# Nanobody substitutions against a T9SS C-terminal target domain

A phenylalanine on a β-strand lay at the center of this site, with a mostly hydrophobic loop to one side and a strand of polar and charged residues to the other. The target was a T9SS C-terminal target domain-containing protein from Ignavibacteriales, possibly one domain of it, and the binder was a nanobody (VHH).

Target sequence: MFIDDIELSMDVSSDVRDDVNINSFELKQNYPNPFNPSTVISYSIPQNAFVTLKVYNILGNEVSTLVNEQKAAGNYSVTFNASQLSTGIYFYTLQSGNYSETKKLILMK

Starting nanobody: QVQLVETGGGLVQPGGSLRLSCTASGFIFSRNVMTWYRQAPGKQRELVAVIDSDGSFTNYTDSVRGRFTISRDNTKNMVYLQMNSLKPEDTAVYYCNVFAQGSWGQGTQVTVSS

Co-folded model of the target and the binder:
Amino acid sequence: MFIDDIELSMDVSSDVRDDVNINSFELKQNYPNPFNPSTVISYSIPQNAFVTLKVYNILGNEVSTLVNEQKAAGNYSVTFNASQLSTGIYFYTLQSGNYSETKKLILMK
Amino acid sequence: QVQLVETGGGLVQPGGSLRLSCTASGFIFSRNVMTWYRQAPGKQRELVAVIDSDGSFTNYTDSVRGRFTISRDNTKNMVYLQMNSLKPEDTAVYYCNVFAQGSWGQGTQVTVSS
């Protein structure tokens, strides 16, 4: 688990930073996809906020909670291990306040 | 705030068709999975159909598969439900929603009766 990467956003000088400026929430497509049994989900948080990242089956039932905590601004990754789940399509939702974004992941065992 | 406005319901005879529409706002429509639910009198709300953000994946509850078609227009922030071969058991209030969200519109009544 990564606590944060606040050092990337410390802004020693904007002219000398190599880091990407984080201007908005972003949920990236998991990689690999399709996957078996593990995949990495990457996302960005533009400011300190309470964030959830949850996985659901196609019926809308939650099957995993990957993130459920306050997060500082930064780029993040989390591993989703689906070894106990059946082959199929699942949805993952990044949510914080009024922001919500959902993408599809494909488990092929 | 998520806002959802469902339209297109009505009274129809068995075997008939209706097309429901949902106008959505207050979230990034093109980045979200959309759903239709229905609630018959005295029953819990049940999932009817789901469509992913670009429309490439759809799925349906068994009782409507082959009769209902979900679609979306990301340029208009709209989701649709084409309902063919309607049966009395399809009588319900129909709701659209953003997947995994708890906000609901007023819904649109569909009544299938002779």

All structures and changes in binding were predicted by computation, and none was checked by measurement. Numbering ran sequentially along each chain rather than by an antibody scheme. Each mutant was built on and compared with the template, meaning the best design up to that point. All substitutions were in the nanobody.

## N32S

The N32S mutant was predicted to bind the target worse. In CDR1, N32 had hydrogen-bonded to the backbone of target S100 and T102, whereas serine only grazed S100, probably because it was too short. The bond from nanobody Q101 to target S100 also disappeared. The starting design remained the template.

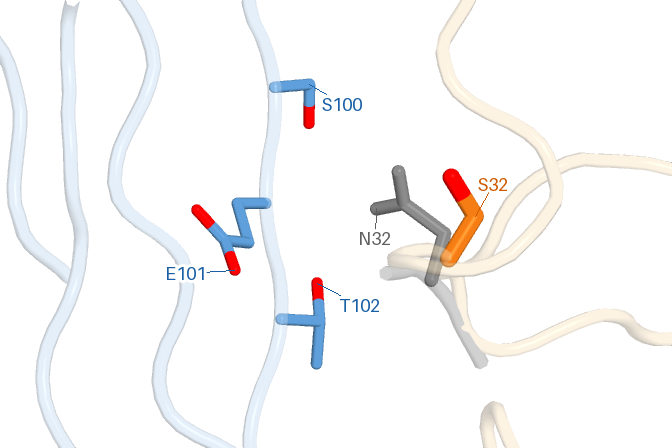
N32S, with the old side chain in gray, the new one in orange and target S100, E101 and T102 in blue. Each close-up shows one of several predicted models, with close polar atoms joined by dashes; some don't hold up in repeat predictions, and the text doesn't count them.

## F99Y

With F99Y, the modeled binder held the target far less firmly. Tyrosine at this CDR3 position packed against target Y56, G60 and F91, just as phenylalanine had, although nanobody Q101 lost its bond to target S100. The contacts hardly explained so large a drop, but the added hydroxyl may have been poorly accommodated among hydrophobic neighbors. F99 was kept.

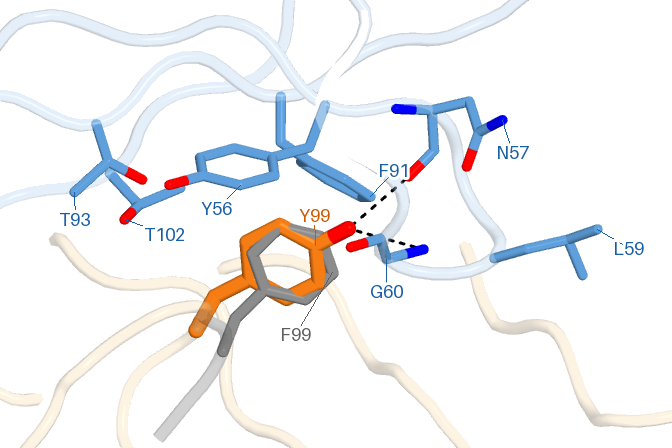
F99Y beside target Y56, G60 and F91.

## F99R

F99R rendered the binder much less sticky toward the target in the prediction. No reliable bound arrangement emerged, so the arginine's contacts could not be read. A flexible, charged side chain was presumably a poor replacement for a ring lying against target Y56 and F91. The template was unchanged.

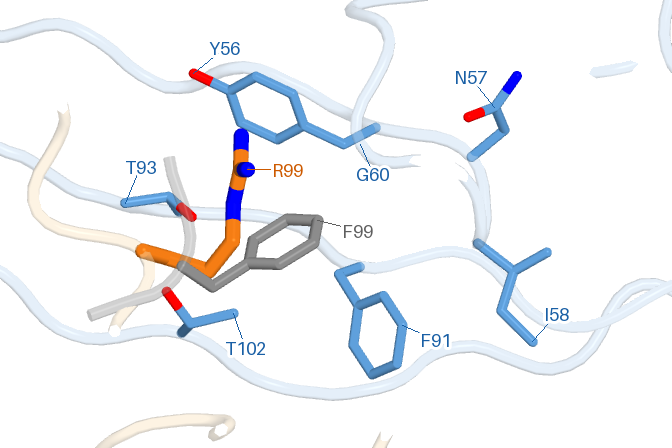
F99R near target Y56, G60 and F91.

## Q101G

Modeling suggested that, upon Q101G, the binder lost affinity for the target. The CDR3 glutamine had hydrogen-bonded to target S100, while glycine made no lasting contact. The backbone bond between nanobody R31 and target T102 went too, suggesting that the effect spread beyond the missing side chain. Q101 stayed.

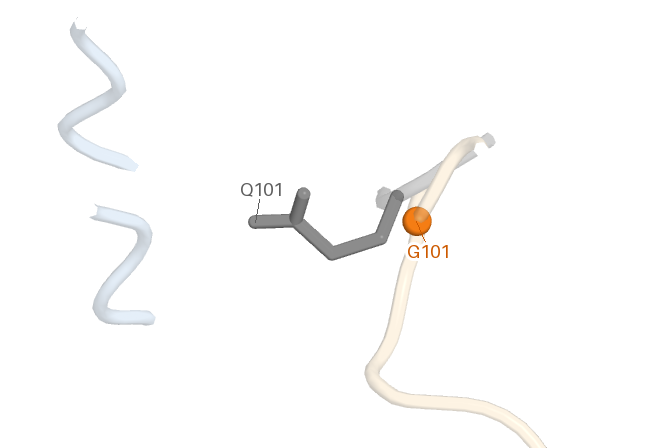
Q101G, with the old binder laid onto the new pose and no target residue close enough to be drawn.

## V33E

The V33E mutant was expected to bind far worse. The CDR1 valine had rested against target F91 and T102, and with glutamate the complex could not be placed with confidence. Although target K103 and K104 were nearby, the cost of burying a carboxylate against F91 probably outweighed any attraction to them. The substitution was dropped.

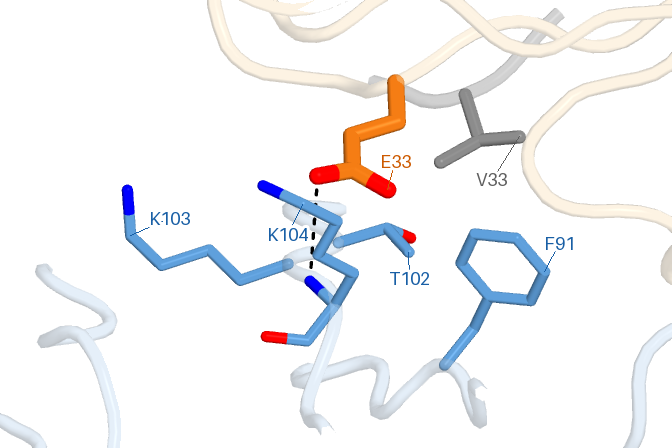
V33E near target F91, T102, K103 and K104.

## G26E/F99L

With G26E/F99L, the binder's predicted hold on the target was much weaker. In CDR1, G26 had only brushed target N98, and glutamate found no stable partner. L99 still met target Y56 and F91 but no longer G60. Nanobody N32 traded its bond to the target T102 backbone for another to S100, A100 gained contact with target T93, and Q101 lost its bond to target S100. Losing the ring was a plausible cause, but neither substitution was tested alone, and neither was kept.

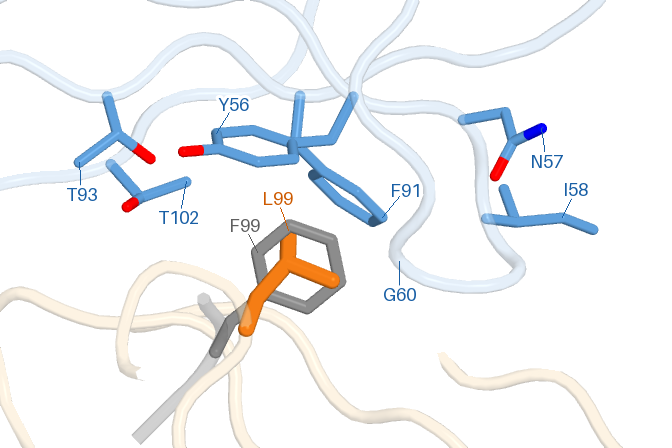
The F99L substitution of G26E/F99L, beside target Y56, G60 and F91.

## R31I/F99R

R31I/F99R left the binder far less sticky toward the target, according to the model. R31 in CDR1 had formed a salt bridge with target E101 and a backbone bond with T102, but the mutant gave no dependable pose. F99R had done the same on its own, so little could be learned about isoleucine at position 31. Both were discarded.

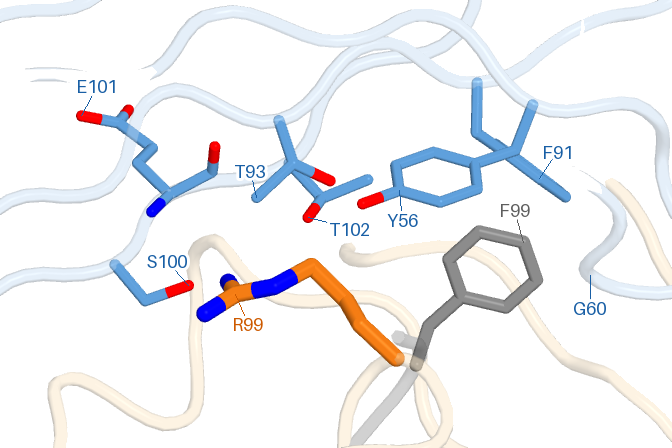
F99R from R31I/F99R, laid onto the earlier design's pose near target Y56, G60 and F91.

## R31L

Modeling suggested that the binder gained affinity upon R31L. Leucine gave up the salt bridge with target E101 but still packed against that residue and kept the backbone bond to T102. Next door, nanobody N32 gained a hydrogen bond to target S100 and lost the one to the T102 backbone. The salt bridge thus appeared dispensable, perhaps because exposed ion pairs compete with water, while leucine supplied the packing with a less flexible side chain. This mutant became the template.

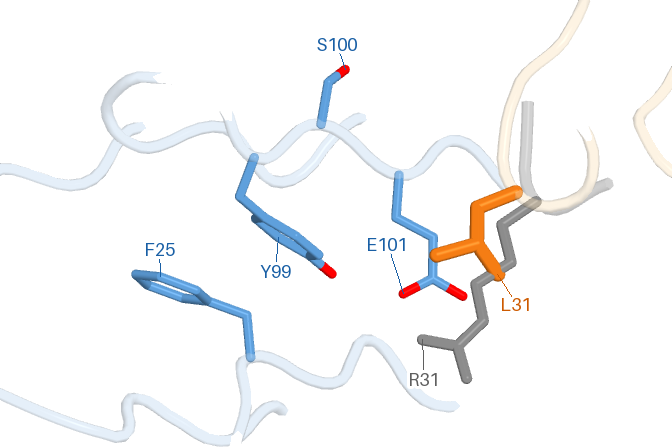
R31L among target F25, Y99, S100 and E101.

## V33F

Binding was predicted to be worse for the V33F mutant. Phenylalanine kept the valine's contacts with target F91 and T102 and added one with K103. The wider contact did not account for the loss, though the ring may have been too bulky for a space that valine fitted. The R31L template was retained.

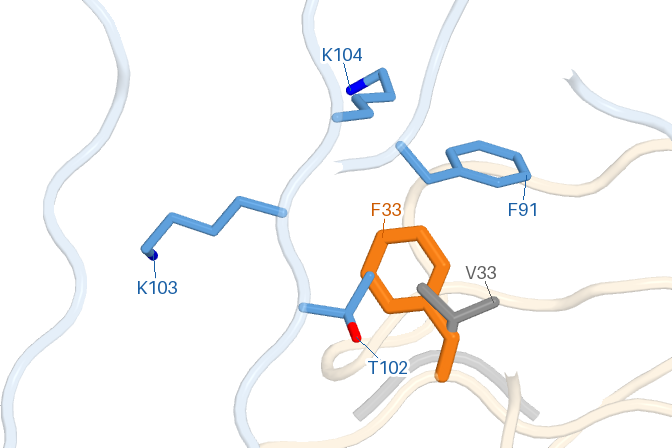
V33F beside target F91, T102 and K103.

## V33P/D52Y

With V33P/D52Y, the binder held the target more firmly in the model. In CDR2, D52 had made a salt bridge with target K104. Tyrosine instead packed against F91, K103 and K104 and hydrogen-bonded to the K104 backbone. Proline kept the valine's contact with target T102 but, in this structure, not with F91.

An aromatic ring can lie along the hydrocarbon stems of lysines, and proline can stiffen a loop. Either might have helped, and the two were not separated. Both joined R31L in the template.

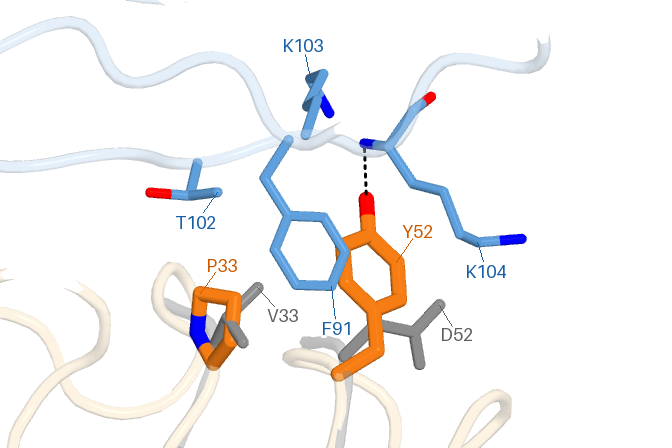
V33P/D52Y against target F91, T102, K103 and K104.

## L31T/Y52F

L31T/Y52F made the binder much less sticky toward the target in the calculation. Threonine preserved the leucine's contacts with target E101 and T102 and added a hydrogen bond to the S100 backbone. F52 packed against the same three target residues as tyrosine but lacked the bond to the K104 backbone. This hinted that the hydroxyl mattered, although the smaller, more polar residue at 31 could also have been responsible. L31 and Y52 were kept.

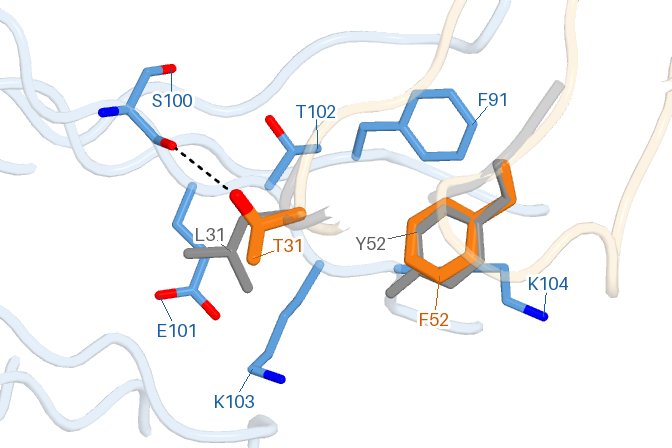
L31T/Y52F with target F91 and the S100 to K104 stretch.

## F99I

Upon F99I, the modeled binder lost a great deal of affinity. In this template F99 touched target Y56, I58, G60 and F91, whereas isoleucine reached only G60 and F91. Nanobody N32 gained a bond to target T102, and Q101 lost its bond to S100. Hydrophobicity alone seemed insufficient here, as the shorter, branched side chain could not span the patch. F99 remained in place.

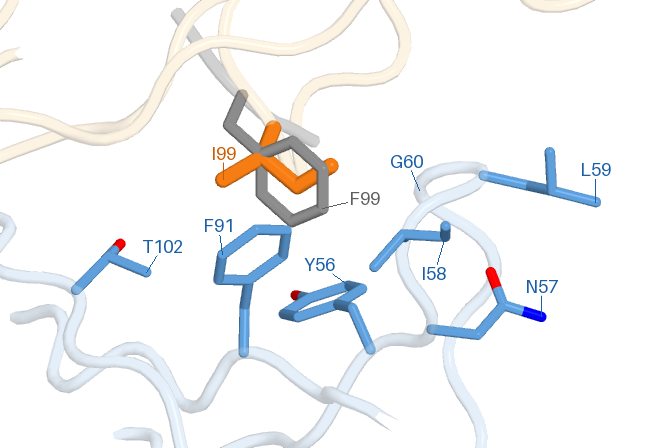
F99I beside target Y56, I58, G60 and F91.

## Y52R

The Y52R mutant was computed to bind far worse. Tyrosine had covered target F91, K103 and K104, and with arginine no trustworthy complex was obtained. The substitution removed the ring and placed a positive charge near two lysines, which probably repelled it. It was not carried forward.

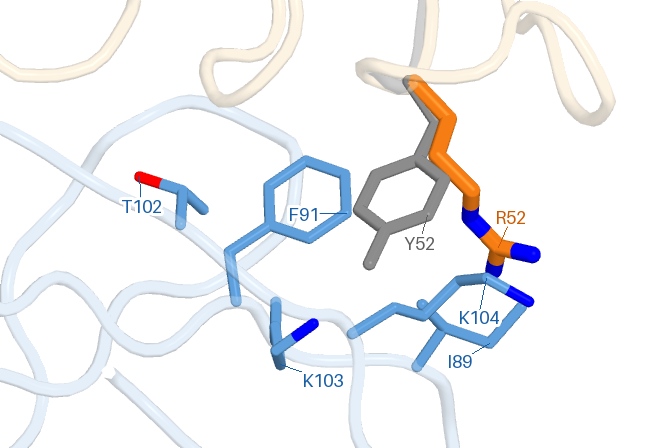
Y52R laid onto the earlier design's pose, near target F91, K103 and K104.

## N32R

With N32R, the binder was predicted to hold the target more firmly. By this stage the asparagine contacted only target S100. Arginine hydrogen-bonded to both S100 and T102 and packed against S100 and E101, while nanobody Q101 lost its bond to target S100. The longer side chain apparently engaged more of the strand, and its charge may have suited the acidic E101, although no salt bridge was seen. N32R entered the template.

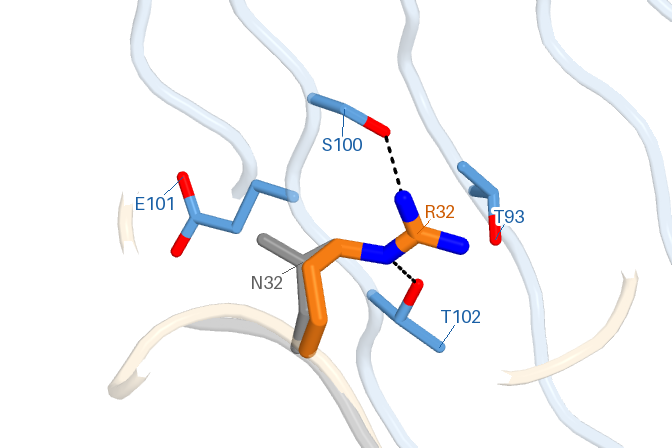
N32R along target S100, E101 and T102.

## Y52R on the R32 template

On this template, Y52R again rendered the modeled binder far less sticky. The tyrosine's packing and its bond to the target K104 backbone gave way to an uncertain pose, as before. Arginine's value evidently depended on its surroundings, and the lysines here seemed a poor match. Y52 was retained.

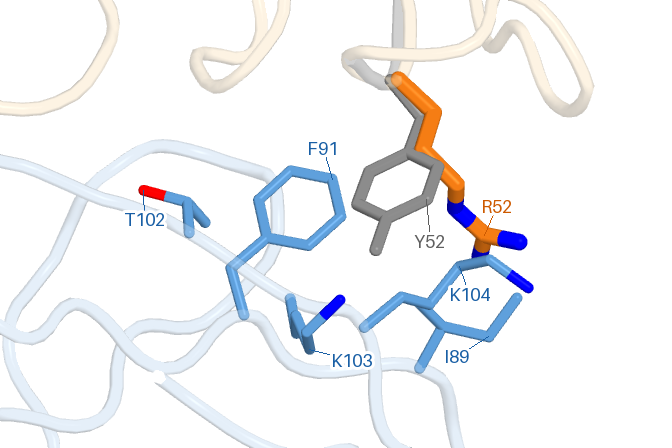
Y52R in the R32 background, laid onto the earlier design's pose near target F91, K103 and K104.

## R32T

Modeling indicated that R32T cost the binder affinity. Threonine merely packed against target S100, losing the arginine's hydrogen bonds to S100 and T102 and its contact with E101. Nanobody Q101 regained its bond to target S100, but that did not compensate. Like serine, threonine was probably too short to engage the strand well. R32 was kept.

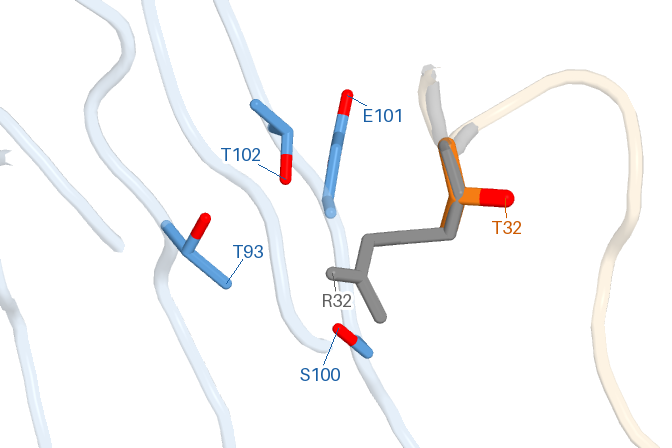
R32T beside target S100, E101 and T102.

## The final design and the target's preferences

The best design carried R31L/N32R/V33P/D52Y. It was predicted to bind far better than the starting nanobody, and its interface was modeled with confidence.

Final nanobody: QVQLVETGGGLVQPGGSLRLSCTASGFIFSLRPMTWYRQAPGKQRELVAVIYSDGSFTNYTDSVRGRFTISRDNTKNMVYLQMNSLKPEDTAVYYCNVFAQGSWGQGTQVTVSS

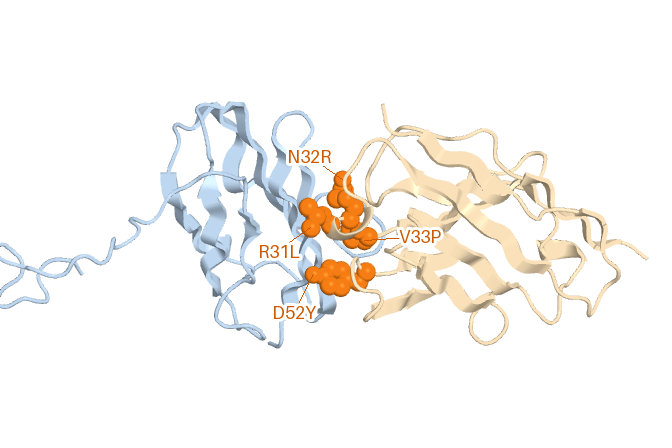
The whole final complex, with the target in pale blue, the binder in pale orange and the side chains that differ from the start as orange spheres.

The predictions favored hydrophobic cover around target F91, which nanobody P33, V50, Y52, F57 and F99 all touched in the final model. Position 99 was particularly strict: phenylalanine spanned target Y56, I58, G60 and F91, and every mutant that replaced it fared much worse. Nanobody L47, F57, N59 and A100 added packing on target L59, I89, I58 and Y56, respectively, but were never varied.

Along target S100 to K104, the predictions favored packing combined with hydrogen bonds over the original salt bridges. That meant leucine at nanobody position 31 with its backbone bond to target T102, a long hydrogen-bond donor such as arginine at 32, and a compact nonpolar residue at 33. At 52 it meant tyrosine, introduced together with P33, lying against the lysines and bonding to the target backbone.

The choices to avoid, by these predictions, were short polar residues at 32, an acid or a bulky ring at 33, arginine at 52, and a hydroxyl, charge or aliphatic replacement at 99. Glycine at nanobody position 101 was also unfavorable, even though the glutamine's bond to target S100 was absent from the final design.